Nanobody design against a helical face of Alba

The DNA/RNA-binding protein Alba, from the TACK group of archaea, poses a problem of mixed chemistry. The helices at this site expose methionine, leucine, valine and phenylalanine close to lysine, arginine and a few acidic side chains. A binder has to cover some of that surface while paying for any water it strips from charged groups.

The target sequence: MSESSEAVILVGRKPTMNYVLATTMPLTEGKKVVLKARGRAISKAVDVAQVVTRRFIKEADIESINIGTEEGRVGQDGRPRSVSTIEITIAPKKGSKKK

The starting nanobody (VHH): EVQLVESGGGLVQPGGSLRLSCAASGRISDFRLMAWYRQAPGKGRELVAGIPQDGLIQYADSVKGRFTISRDNAKNTLYLQMNSLRPEDTAVYYCVAYRLRDDDDSGEFGLTGEYWGQGTLVTVSS

A model of the two together, with the target as the first chain:
Amino acid sequence: MSESSEAVILVGRKPTMNYVLATTMPLTEGKKVVLKARGRAISKAVDVAQVVTRRFIKEADIESINIGTEEGRVGQDGRPRSVSTIEITIAPKKGSKKK
Amino acid sequence: EVQLVESGGGLVQPGGSLRLSCAASGRISDFRLMAWYRQAPGKGRELVAGIPQDGLIQYADSVKGRFTISRDNAKNTLYLQMNSLRPEDTAVYYCVAYRLRDDDDSGEFGLTGEYWGQGTLVTVSS
């Protein structure tokens, strides 16, 4: 699977604006961005996608959103642990322009 | 109201250096992100560098290793040090500041302010 024209951003505990900046930069260069997040970071990933496409690069589009589950290891209490996941793909529009 | 005023642009030969400054009328510590954009003739605006209030500085691939963004909260000023300038760096450079609301009783997140300077022209030409 080739990722030569896309950037992957793992959304974690850093401030939301860090991820907004990290997402906007590749988009201005014509690259797709895939935001990936787990559990509590999912809400932040959605915030990042919205701020980027509504305020920073208005010509970019959310191309796809995939939700899923990652099965975790069984914890010390013997119970399996699962976490929800999201992947948000943002694509620059043809001839990306700011308005 | 926040006003941003860029300075330091001008004509420079390829390989030369310039330092852009952006003086703010408001406290720059109030902004979650400050950034430099540029717009070359006939092109769209391009994000060049960004400096979050806390977090990692980011640079466009085209300027990494040559440009350095910094901020001085005491002087209320954002800087862009531009080294090893190339003709393709010719553009109007804009200082931009963003204010966010990301922690209130409602749990809302979003931009509450976006402020742009009027720009300073950088021309790289022999």

Every structure and every verdict on binding here comes from computation, and none is measured. Numbering is sequential along each chain and follows no antibody scheme. Each variant is made from the best design so far, the incumbent, and compared with it.

1. With Leu111Trp and Glu114Tyr in CDR3, the variant comes out behind in the prediction. In the incumbent, Leu111 rests against target Arg55, and Glu114 just reaches the same residue. The variant has no reliably modelled pose, so its contacts are unknown. The aromatic rings may be too bulky here, but the loss cannot be assigned to either edit, and neither is kept.

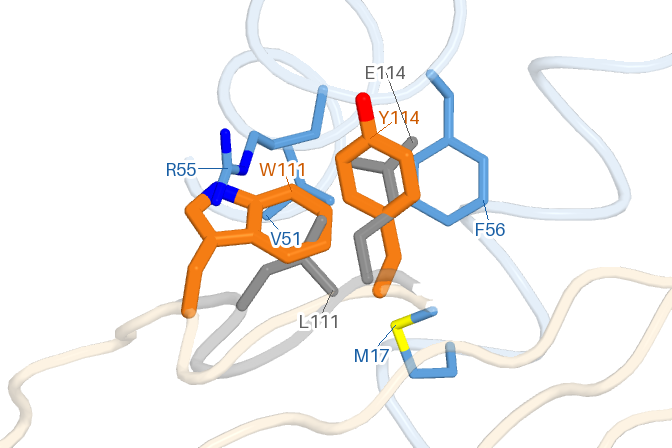
Leu111Trp and Glu114Tyr are shown with old side chains in gray, new ones in orange, and target Met17, Val51, Arg55 and Phe56 in blue. In every panel, a dashed line is a polar contact in that particular model; the text follows the consensus of the predictions, so the two can differ.

2. Leu33Arg in CDR1 is predicted to diminish binding greatly. The leucine lies against target Met17, Leu21 and Phe56, a wholly hydrophobic group, and the arginine variant cannot be placed with confidence. A likely reason is that a charge here must shed water with no acidic partner to compensate. Leucine stays.

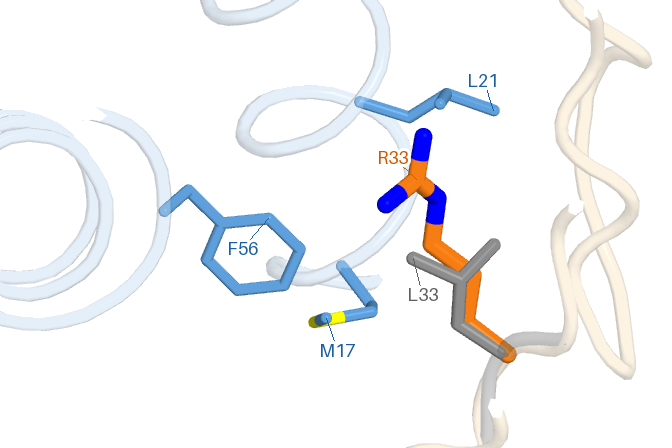
Leu33Arg is laid onto the incumbent's pose beside target Met17, Leu21 and Phe56.

3. Leu111Ile leaves the modelled interface about as good as before. Isoleucine keeps the contact with target Arg55, adds a backbone hydrogen bond to it and reaches target Phe56. Elsewhere, binder Phe109 gains contact with target Met17 as binder Tyr98 loses it, and binder Pro52 and Asp54 let go of target Asn18. The gains and losses appear to cancel, and the starting design remains the incumbent.

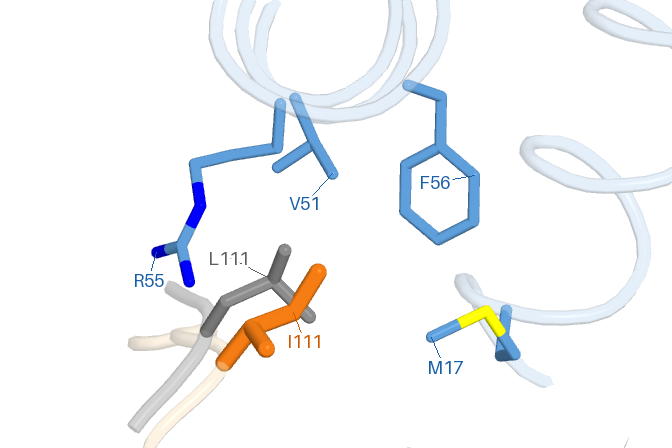
Leu111Ile is shown with target Met17, Val51, Arg55 and Phe56.

4. With Arg32Asn in CDR1, the modelled interface improves. Both side chains lie against target Met17, and the only other difference is that binder Tyr98 loses its contact with that methionine, so the contacts do not explain the gain. A short, neutral amide may simply be easier to accommodate than a long, charged side chain. This variant becomes the incumbent.

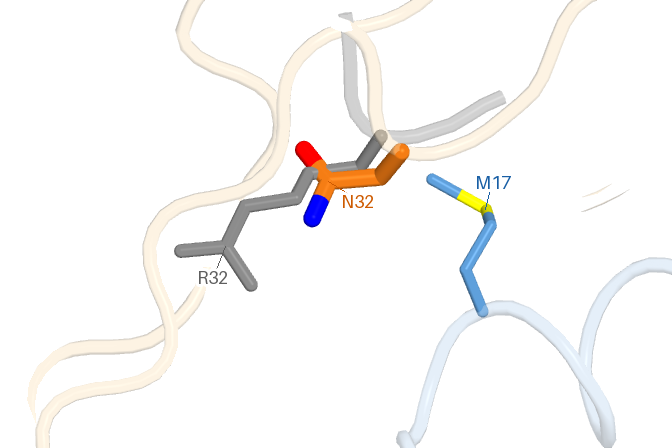
Arg32Asn is shown next to target Met17.

5. Leu100Ala in CDR3 comes out ahead in the prediction. Leucine touches target Thr16 and Met17, whereas alanine reaches only Met17. Around it, binder Tyr98 and Phe109 gain contact with Met17 and binder Asp102 forms a hydrogen bond to the Thr16 backbone, although binder Leu111 loses touch with target Phe56. The smaller residue plausibly lets the loop settle against the helix. The edit is carried forward with Arg32Asn.

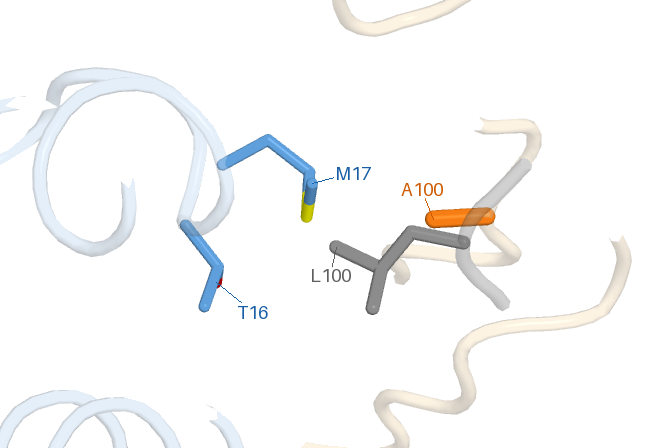
Leu100Ala is shown with target Thr16 and Met17.

6. Asp102Ser in CDR3 makes no appreciable difference to predicted binding. The aspartate forms hydrogen bonds with both the backbone and the side chain of target Thr16, while serine only grazes that residue. Those bonds seem to add little net benefit, perhaps because water can replace them. The incumbent stands.

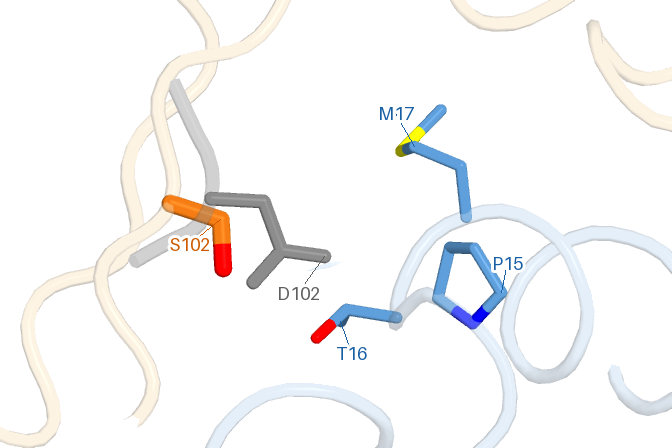
Asp102Ser is shown with target Pro15, Thr16 and Met17.

7. Asp102Asn comes out about level in the prediction. Asparagine has nearly the shape of aspartate without its charge, and it trades the hydrogen bonds to target Thr16 for no lasting contact at all. As with serine, this suggests that the interface does not depend on those bonds. The edit is not adopted.

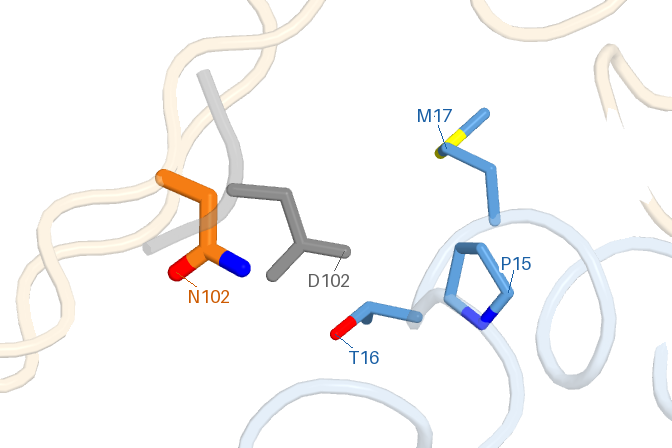
Asp102Asn is shown near target Pro15, Thr16 and Met17.

8. When Tyr98Asp and Leu111Arg are made together in CDR3, the modelled interface deteriorates sharply. In the incumbent, Tyr98 covers target Met17 and Phe56, and Leu111 lies against target Met17 and Arg55. No dependable pose emerges for the variant. Both edits bring charge to hydrophobic contacts, and the new arginine could also repel Arg55, but their shares of the loss cannot be separated here. Both are dropped.

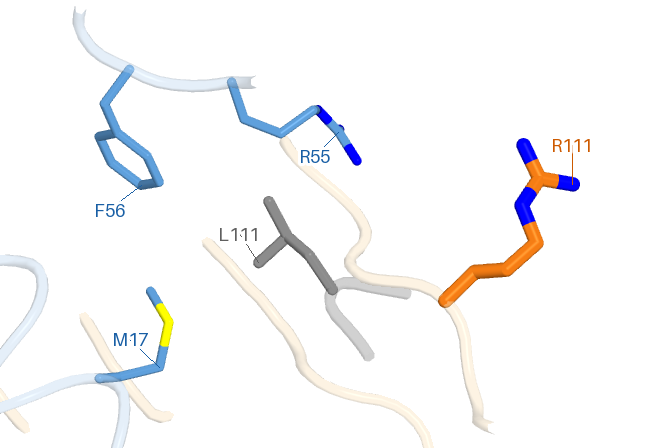
Leu111Arg is laid onto the incumbent's pose beside target Met17, Arg55 and Phe56.

9. Tyr98Gly with Glu114Asp leaves predicted binding about unchanged. Glycine gives up the ring's contacts with target Met17 and Phe56 and merely brushes Met17. Aspartate keeps the salt bridge to target Arg55 and also lies against it. In the binder's framework, Tyr37 gains a hydrogen bond to the Phe56 backbone, Leu47 gains contact and a backbone hydrogen bond with target Thr28, and Asp61 loses its packing against target Glu29. The ring is therefore dispensable in this pairing, possibly because the new contacts compensate. The incumbent is retained.

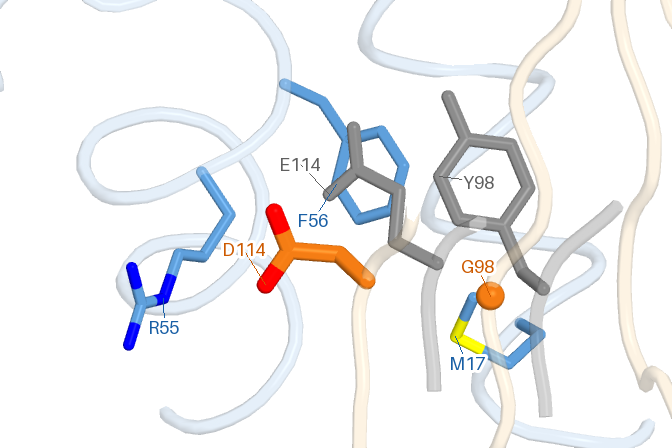
Tyr98Gly and Glu114Asp are shown with target Met17, Arg55 and Phe56.

10. Gly50Phe in CDR2 comes out far behind in the prediction. Glycine scarcely reaches target Leu21 and Met25, while phenylalanine presses against both, along with target Thr24 and Phe56. However, binder Asn32 parts from target Met17, binder Gln58 parts from Leu21, and binder Asp54 loses its backbone hydrogen bond to target Asn18. The ring probably acts as a wedge, holding the neighboring surfaces apart. Glycine stays.

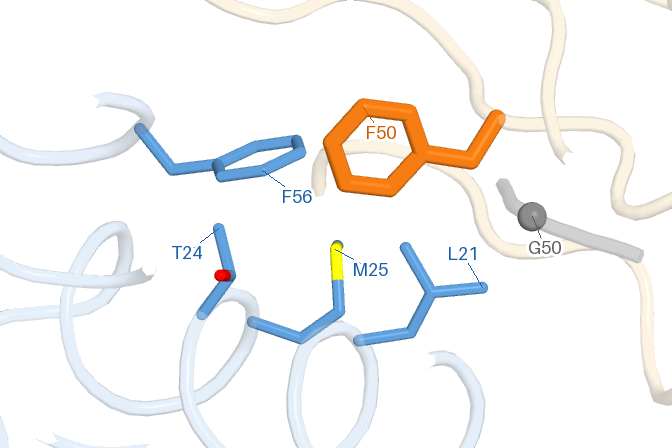
Gly50Phe is shown with target Leu21, Thr24, Met25 and Phe56.

11. Gln58Trp in CDR2 is predicted to diminish binding severely. Glutamine lies against target Leu21 and Ala22, and tryptophan keeps both while adding target Met25. These contacts do not account for the loss, though a large, rigid ring may fit less comfortably than a flexible amide. The edit is set aside.

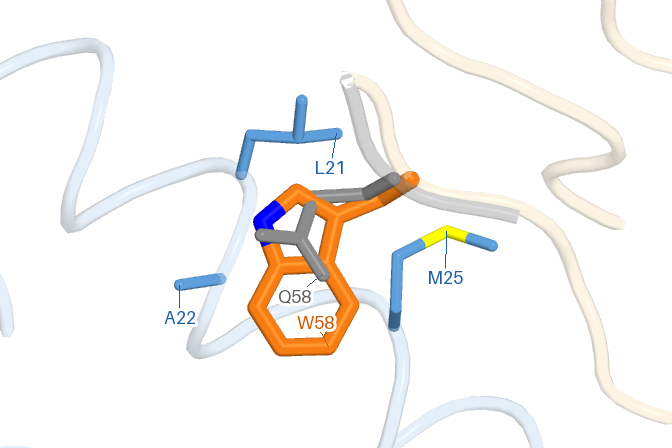
Gln58Trp is shown with target Leu21, Ala22 and Met25.

12. With Tyr98Glu alone, the modelled interface deteriorates greatly. A carboxylate replaces the ring that covers target Met17 and Phe56, and the binder no longer takes up a confident position. Glycine is tolerated here, at least alongside Glu114Asp, whereas both variants with an acid fare badly. Negative charge beside the hydrophobic patch is thus a likelier cause than the missing ring. The incumbent keeps its tyrosine.

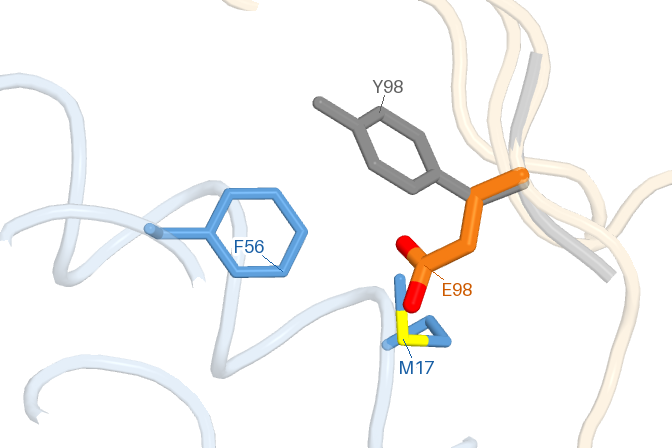
Tyr98Glu is laid onto the incumbent's pose beside target Met17 and Phe56.

13. Leu56Asp in CDR2 and Asp102Glu in CDR3 are together predicted to boost binding. Where the leucine hardly meets target Leu21, the new aspartate forms a salt bridge with target Lys14. The glutamate preserves the hydrogen bonds to target Thr16 and, being one methylene longer, also rests against that residue and target Pro15. Either change could supply the gain, since neither is tried alone. Both pass into the new incumbent.

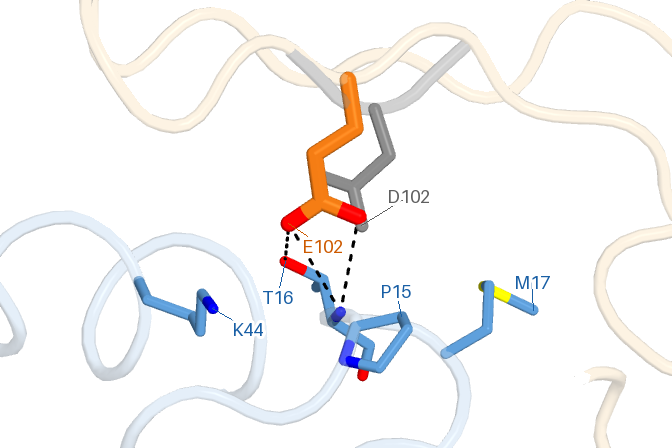
Asp102Glu is shown with target Pro15, Thr16, Met17 and Lys44.

14. Leu111Gln falls far behind in the prediction. Leucine sits against target Met17 and Arg55, while glutamine keeps only a glancing contact with Arg55. The side chains are similar in size, and isoleucine is tolerated here in the starting design, so the loss of nonpolar character is the probable cause. Leucine is retained.

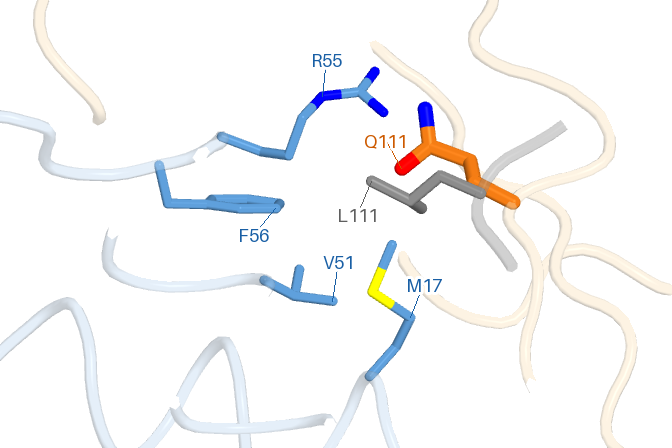
Leu111Gln is shown with target Met17, Val51, Arg55 and Phe56.

15. Phe109His in CDR3 is predicted to diminish binding. Phenylalanine spans target Thr16, Met17, Asp47 and Val51, but histidine holds only Asp47 and Val51. Binder Tyr98 also loses Met17. Binder Ala100 gains contact with Met17, and binder Leu111 gains target Phe56 and a backbone hydrogen bond to target Arg55, but these do not make up the difference. The smaller, more polar ring seems less able to bridge the two helices, and it is not kept.

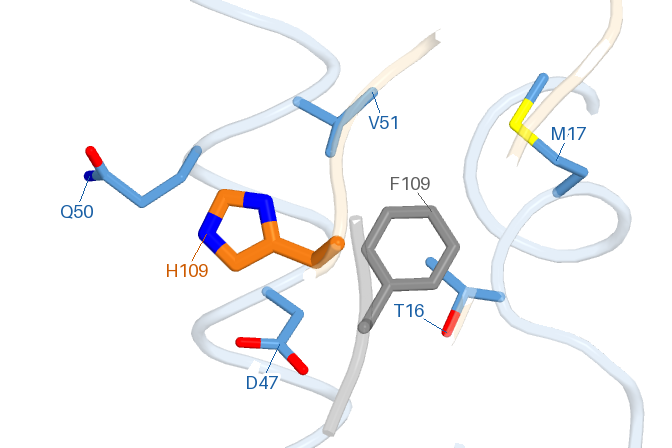
Phe109His is shown with target Thr16, Met17, Asp47, Gln50 and Val51.

16. With Gly107Tyr and Glu114Met in CDR3, the modelled interface deteriorates by a wide margin. The incumbent's Gly107 skims target Ser43 and Asp47, and its Glu114 forms a salt bridge with target Arg55. The variant yields no trustworthy pose. Methionine cannot form that bridge, and tyrosine may crowd the loop or restrict a turn that glycine allows, so either edit could be responsible. The incumbent stands.

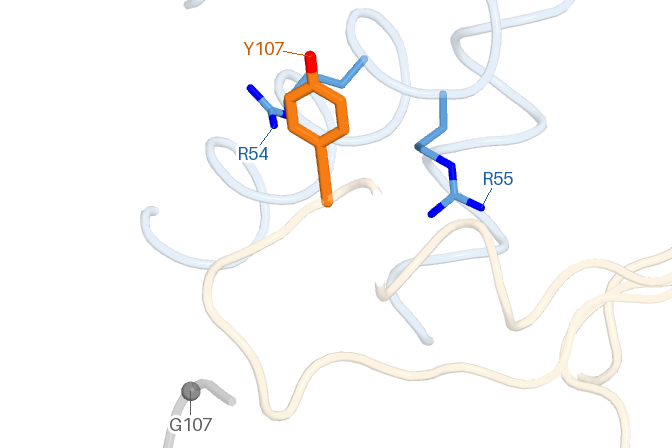
Gly107Tyr is laid onto the incumbent's pose beside target Arg54 and Arg55.

The best design overall is variant 13, which carries Arg32Asn, Leu56Asp, Leu100Ala and Asp102Glu. It comes out far ahead of the starting design in the prediction, and its interface is modelled with confidence.

Its sequence: EVQLVESGGGLVQPGGSLRLSCAASGRISDFNLMAWYRQAPGKGRELVAGIPQDGDIQYADSVKGRFTISRDNAKNTLYLQMNSLRPEDTAVYYCVAYRAREDDDSGEFGLTGEYWGQGTLVTVSS

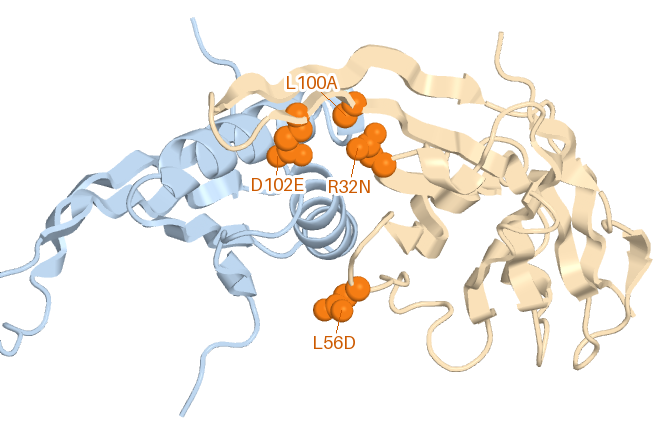
The whole final complex is shown with the target in pale blue, the binder in pale orange, and the side chains that differ from the start as orange spheres.

The predictions favor a binder that covers target Met17, Leu21, Val51 and Phe56 with nonpolar side chains. Binder Leu33, Phe109 and Leu111 carry this center, and a polar or charged replacement at any of them is predicted to diminish binding. Binder position 111 accepts isoleucine as well as leucine. Position 98 suits tyrosine and tolerates glycine in the pairing tried, but acids are disfavored there. Binder Leu47 and Pro52 extend the contact along the helix, though neither is varied.

Around that center, the predictions favor modest side chains on the binder: asparagine at 32, glycine at 50, glutamine at 58 and alanine at 100. At the rim they favor binder Asp56 and Glu102 as a pair, facing target Lys14 and Thr16 respectively. Binder Asp104, Asp105 and Glu114 form salt bridges with target Lys44, Arg40 and Arg55 in turn, although no variant isolates their worth. The changes to avoid are charge on the hydrophobic patch, large rings at binder positions 50 and 58 even when they add contacts, and the paired edits that remove the acid at binder position 114 while placing an aromatic residue at 107 or 111.